The binder covers a mixed surface of a bacterial plasmid stabilization protein, made up of several strands, parts of two helices and nearby loops, including the C-terminal tail. Every effect on binding described here is predicted by computation rather than measured, as is every structure.

Target sequence: MRYEIELFPEANDDLYSLKANARAVIQDAIEEHLRHEPGKESKSRIKRLRGLSSPQYRLRVDEYRIYYDITGNTVEVIAVVSKAQSAIWLEREGVKE

Starting design, an 85-residue minibinder: MSAEEIARKIVDEAERKGYKGGLYPFMMAAKYIVRGEVSKEEAAEELVREFERRGEPPERLKSLLELSEEQLERLAEKAEAAEAQ

The predicted pose of the binder on its target:
Amino acid sequence: MRYEIELFPEANDDLYSLKANARAVIQDAIEEHLRHEPGKESKSRIKRLRGLSSPQYRLRVDEYRIYYDITGNTVEVIAVVSKAQSAIWLEREGVKE
Amino acid sequence: MSAEEIARKIVDEAERKGYKGGLYPFMMAAKYIVRGEVSKEEAAEELVREFERRGEPPERLKSLLELSEEQLERLAEKAEAAEAQ
């Protein structure tokens, strides 16, 4: 199954605030891991964030965390956050069930 | 409800639940917009105004106007599911 991938404005801004090489690595990882099996949890790469209505999932890419939702056949990328800021971002932004 | 009343309700609930970020107001606004109770433009304007009365508005609210109809529908679906809890 092939998912559509959409970015929220803030996620797009996050990406384009990064250096080009970091952005390219993240864009490649999004394509590689979220295009066909965005809901398939792995040991370290994709994690379902239980207890949240949004974000539902996190993809780990080097020192970055990509938070996203799956609705039907669409992956919605909500934010691209550094590892250092991810816990603070999630505490502030996460919407509980 | 008027757009002002909708915005006040959303912000009151966000404060009561302790949400400091913009994702919760985003989802709630999408719900009312998809139901036809407020326009996207009115919701954005009134939410910013209401948060400004209480402090600093979440940065995410500025981008509400940039969301497509399909993005709003997906957000509204999540908001409805959260309320069913």

Each mutant is made from the parent, meaning the best design so far, and all mutations are in the binder.

Problem: What happens when Glu66 to Arg, in helix 4, is combined with Glu70 to Ala, in helix 5?

Solution: The pair is predicted to strengthen binding, and this mutant becomes the parent. Arg66 rests against the target's Pro9, as the glutamate did, and adds a salt bridge to its Asp13. Position 70 makes no lasting contact either way, so the new charge pairing is the likelier cause, though it is not tested alone.

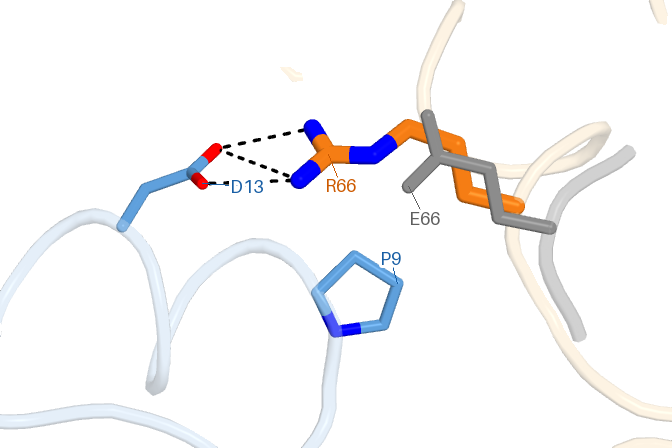
Glu66 to Arg beside target Pro9 and Asp13, with the old side chain gray, the new one orange and target residues blue. Only one of the repeated predictions is pictured each time, with dashes for its possible hydrogen bonds; the text follows the consensus of the predictions, so the two can differ.

Problem: How does the binder fare with Tyr24 to Arg in helix 2 and Glu77 to Ser in helix 5?

Solution: It is a far poorer predicted binder, so the parent stays. Tyr24 lies against Val95 in the target's tail, whereas arginine only grazes Val95 and Lys96. Position 77 gives up a faint contact with target Thr71. Removing an aromatic cover from a hydrophobic valine is plausibly the greater loss.

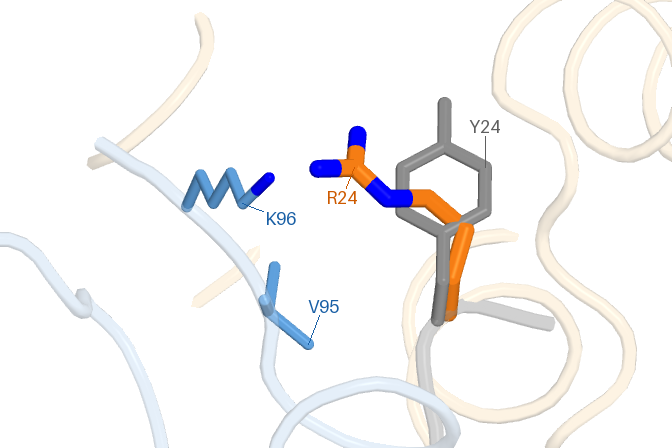
Tyr24 to Arg, with target Val95 and Lys96.

Problem: What follows from Tyr19 to His, in the loop before helix 2, together with Ala30 to Gly within that helix?

Solution: These mutations are expected to enhance affinity, and both carry forward. Histidine preserves the tyrosine's packing against target Val95 and its hydrogen bond to the backbone of target Lys96. Position 30 stays out of steady contact, while the binder's Glu77 settles against target Thr71. Such small differences do not clearly explain the gain.

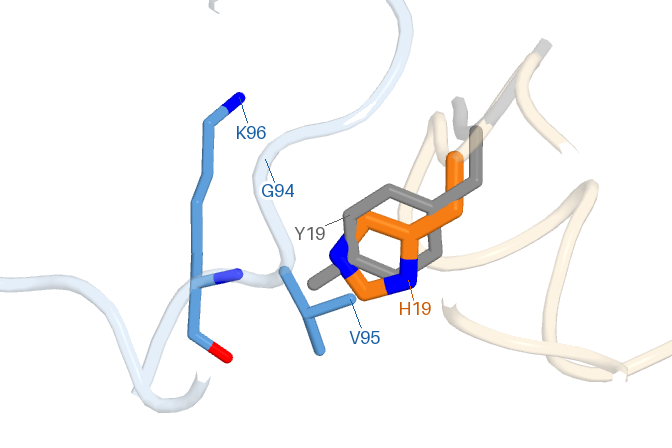
Tyr19 to His, with target Gly94, Val95 and Lys96.

Problem: What is the effect of His19 to Ser along with Gln71 to Glu in helix 5?

Solution: The combination is predicted to weaken binding and is dropped. Serine loses the histidine's hold on the target's tail. Gln71 hydrogen-bonds to the target's Glu76 and Leu7 backbone, but glutamate lacks the amide donor and puts a negative charge near Glu76. Either mutation could be responsible.

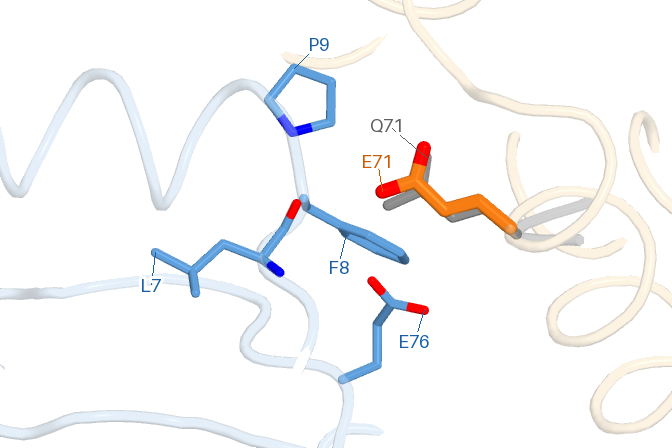
Gln71 to Glu, with target Leu7, Phe8, Pro9 and Glu76.

Problem: How do His19 to Gln and Arg66 to Glu compare with the parent?

Solution: They are expected to reduce affinity, and neither is kept. Gln19 merely brushes the target's tail, without the ring's packing or hydrogen bond. Glu66 still meets target Pro9 but cannot pair with the acidic Asp13 nearby. Both losses may contribute.

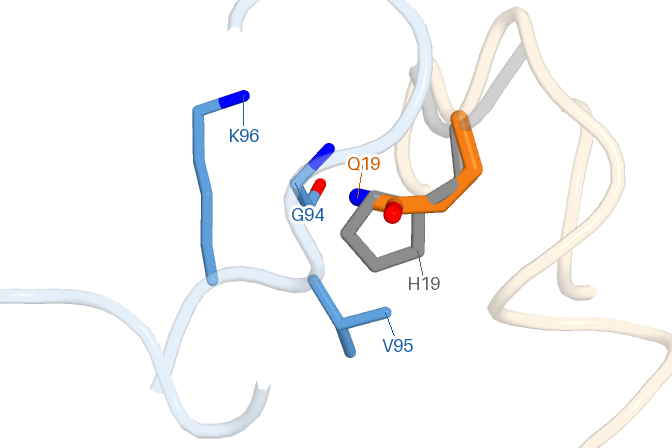
His19 to Gln, with target Gly94, Val95 and Lys96.

Problem: Does Gln85 to Met, at the binder's C-terminus, alter anything?

Solution: Predicted binding is essentially unchanged, and the parent keeps its glutamine. Methionine sits against target Glu97, which glutamine only skims here. A contact between two chain ends, which are often mobile, may be worth little.

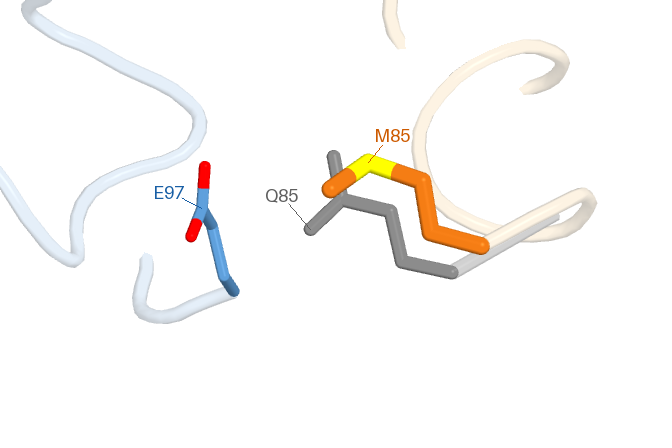
Gln85 to Met, with target Glu97.

Problem: What comes of Arg60 to Lys and Arg66 to Val, both in helix 4?

Solution: They are predicted to impair binding severely and are set aside. Lys60 retains the salt bridges to target Glu10 and Glu93, but its charge lies near target Arg92. Val66 touches target Pro9 without bridging to Asp13, and the binder's Ser63 loses its hydrogen bond to target Glu10. The cost may be spread across this polar network.

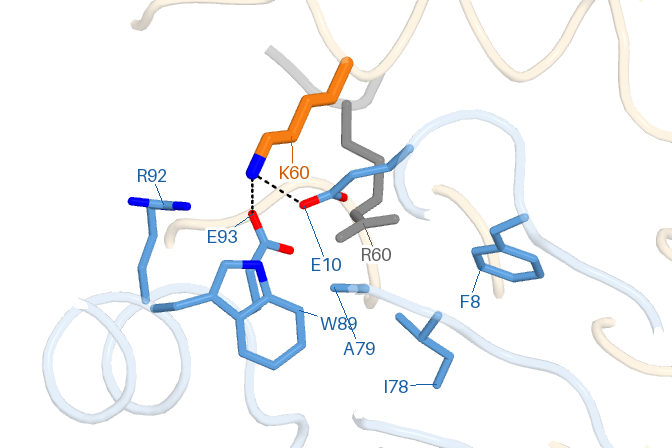
Arg60 to Lys, with target residues including Glu10, Arg92 and Glu93.

Problem: What does Leu23 to Asn, in helix 2, do on its own?

Solution: It makes a poorer predicted binder, so leucine stays. Leu23 nestles among the target's Ser54, Ile78 and Val95. Asparagine keeps the main-chain hydrogen bond to target Glu93, adds hydrogen bonds to Ser54 and the Glu93 backbone, and lies against Glu93 and Val95, but it loses Ile78. Hydrophobic packing seems to be worth more here, perhaps because an amide must shed water to enter the site.

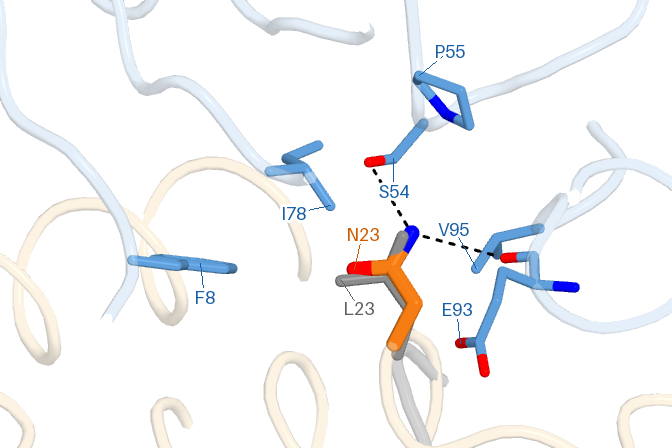
Leu23 to Asn, with target residues including Ser54, Ile78, Glu93 and Val95.

Problem: Where do Arg66 to Met and, in helix 5, Arg74 to Leu leave the design?

Solution: Expected affinity falls sharply, and the parent stands. Met66 has no stable contact with the target. Leu74 touches target Thr74 and Glu76 but gives up the Thr71 contact and the salt bridge to Glu76. The binder's Lys78 now pairs with that glutamate, while its Gln71 stops bonding to it. Nonpolar side chains appear to be poor substitutes opposite these acids.

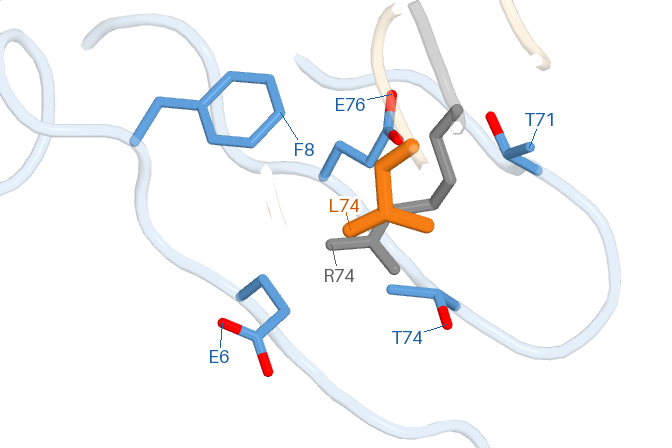
Arg74 to Leu, with target residues including Thr71, Thr74 and Glu76.

Problem: What results from Lys20 to Ile, in the loop before helix 2, with Met27 to Gly in the helix itself?

Solution: The mutant is predicted to bind far more weakly and is discarded. Ile20 leans on target Arg92, which lysine hardly reaches, but Gly27 loses methionine's contact with target Val95. The binder's Leu23 also comes away from target Ser54 and Val95. Despite new contacts elsewhere, the hydrophobic cluster seems to loosen, and glycine may also destabilize the helix.

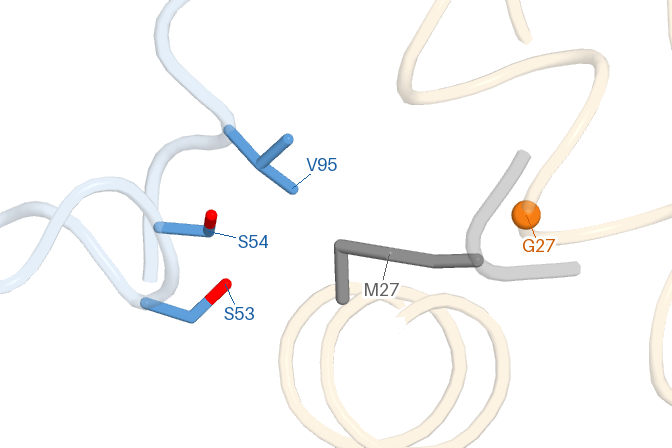
Met27 to Gly, with target Ser53, Ser54 and Val95.

Problem: How does the same loop respond to Gly21 to Asp?

Solution: This single mutation is predicted to weaken binding greatly, so glycine remains. Gly21 forms a backbone-to-backbone hydrogen bond with target Arg92, whereas aspartate only rests against it. The binder's Gly22 also loses its bond to target Glu93, and its Leu23 leaves target Val95. Glycine probably allows a close backbone approach that the aspartate disturbs.

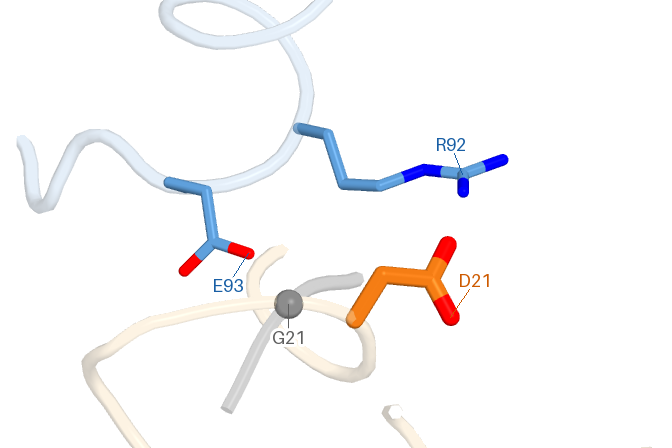
Gly21 to Asp, with target Arg92 and Glu93.

Problem: What should one expect of Lys20 to Asp plus Gln71 to Ile?

Solution: This is a much poorer predicted binder and is not kept. Its placement on the target is too uncertain for new contacts to be read. Isoleucine cannot make Gln71's hydrogen bonds to target Leu7 and Glu76, and Asp20 reverses a charge near target Arg92, but either explanation is tentative.

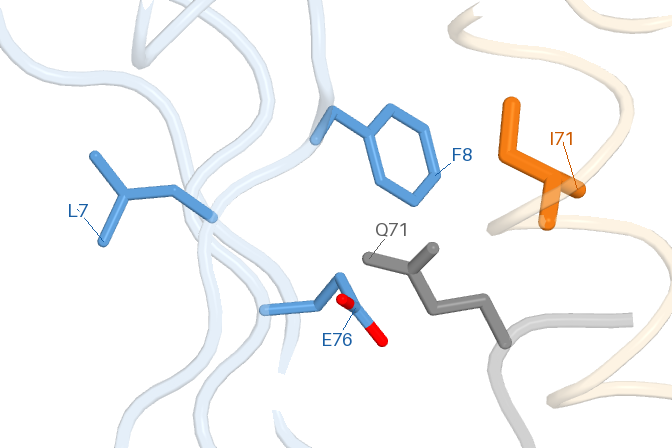
Gln71 to Ile, with the mutant laid onto the parent's pose beside target Leu7, Phe8 and Glu76.

Problem: How does a mutant with Lys20 to Arg and Arg60 to Pro behave?

Solution: The mutations are predicted to impair binding, leaving the parent in place. Arg20, like lysine, scarcely meets target Arg92. Pro60 gives up arginine's packing against target Glu10 and its salt bridges to Glu10 and Glu93. That loss, possibly with strain from a proline in helix 4, is the likelier cause.

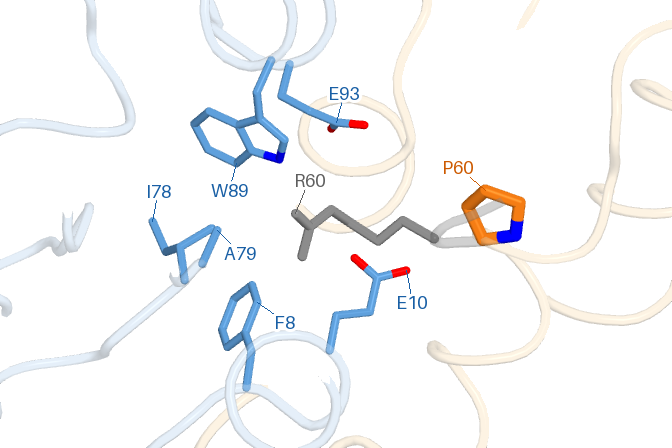
Arg60 to Pro, with target residues including Glu10, Trp89 and Glu93.

Problem: What do Leu23 to Val and Met27 to Ala, a turn apart in helix 2, bring about?

Solution: They are expected to reduce affinity greatly, and neither is adopted. Val23 keeps the backbone bond to target Glu93 and sits against that residue, but no longer reaches Ser54, Ile78 or Val95. Ala27 falls short of Val95 too. Among other shifts, the binder's Arg60 loses target Glu93 and its Leu67 loses target Pro9. Both replacements are nonpolar, which suggests that size matters as well.

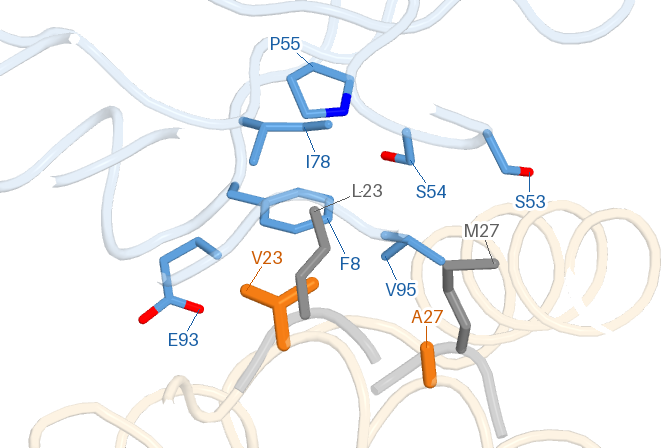
Leu23 to Val and Met27 to Ala, with target residues including Ser54, Ile78, Glu93 and Val95.

Problem: What is the outcome of Ala82 to Leu, in helix 5?

Solution: It is predicted to improve binding, and the mutant becomes the parent. Alanine only grazes target Ser53, whereas leucine reaches across to lie against target Glu97. The larger side chain probably covers more surface at the edge of the interface while suiting the helix.

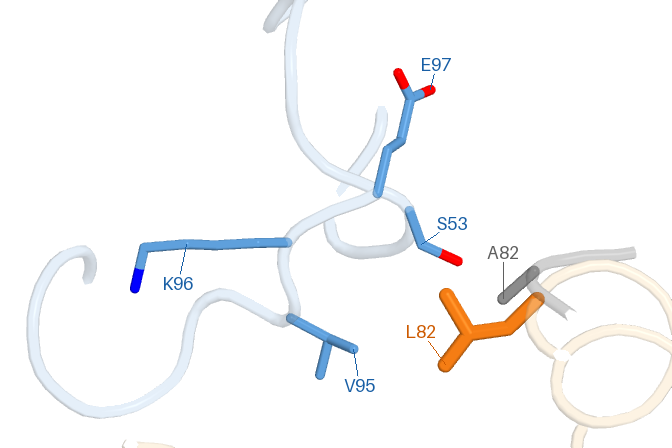
Ala82 to Leu, with target Ser53, Val95, Lys96 and Glu97.

Problem: How does this parent take Ser63 to Arg in helix 4 and Lys78 to Leu in helix 5?

Solution: Predicted binding is far weaker, so both are dropped. Arg63 forms a salt bridge with target Glu10 in place of serine's hydrogen bond but loses Pro9, and the binder's Arg60 stops packing against Glu10. Leu78 gives up lysine's packing and salt bridge with target Asp69, leaving only glancing contacts. The new charge pair apparently cannot repay these losses.

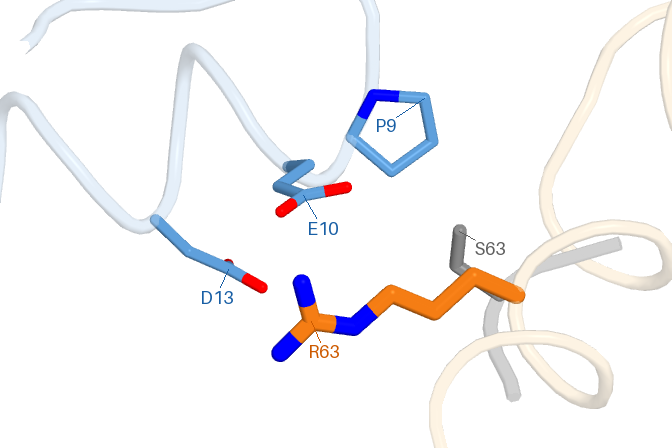
Ser63 to Arg, with target Pro9, Glu10 and Asp13.

Problem: What happens with Tyr24 to Thr and Arg66 to Ala?

Solution: The pair is predicted to impair binding heavily, and the parent is retained. Threonine offers target Val95 little of the surface that the tyrosine ring does. Ala66 still touches target Pro9 but has no bridge to Asp13. Both losses echo earlier mutants, though their shares cannot be separated.

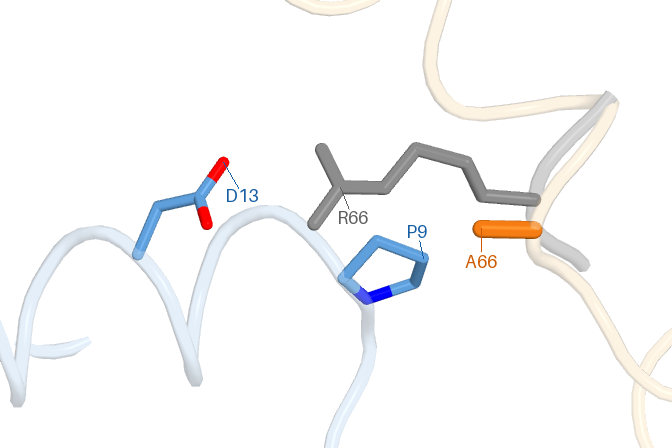
Arg66 to Ala, with target Pro9 and Asp13.

The best design overall carries Tyr19 to His, Ala30 to Gly, Glu66 to Arg, Glu70 to Ala and Ala82 to Leu. It is a far better predicted binder than the starting design, and its interface is modelled with confidence.

Final sequence: MSAEEIARKIVDEAERKGHKGGLYPFMMAGKYIVRGEVSKEEAAEELVREFERRGEPPERLKSLLRLSEAQLERLAEKAEALEAQ

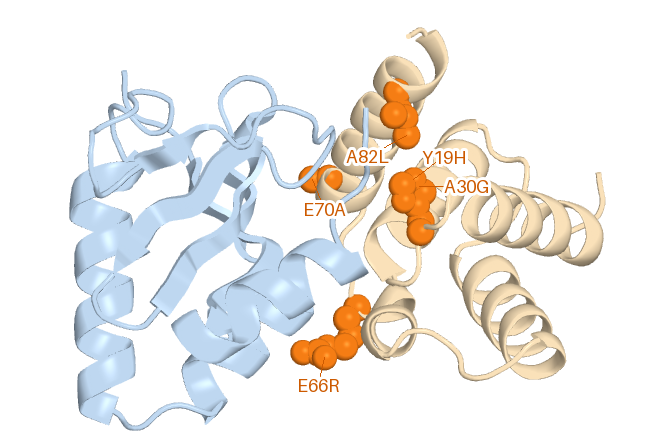
The whole final complex, with the target pale blue, the binder pale orange and the side chains that differ from the start as orange spheres.

Around the target's Val95, the predictions favor substantial side chains from the binder: a ring at position 19, Tyr24, Met27 and Leu23, which also reaches target Ile78. They favor glycine at position 21, where the binder's backbone bonds to the target's, and leucine over alanine at position 82, against target Glu97. The binder's Leu67 and Leu75 cover target Phe8, although no mutant tests them.

Across the target's acidic residues, the predictions favor positive charges and hydrogen-bond donors. Naming the binder's residue first, Arg60 pairs with Glu10 and Glu93, Arg66 with Asp13, Arg74 with Glu76 and Lys78 with Asp69, while Ser63 bonds to Glu10 and Gln71 to Glu76 and the Leu7 backbone. The preferences at binder positions 21, 23 and 82 rest on single mutations, and the others are inferred from pairs. On that evidence, the predictions favor designs that avoid shrinking the hydrophobic cluster or making it polar, crowding the glycine loop, or facing the target's acids with nonpolar or negative side chains where a salt bridge or hydrogen bond can form.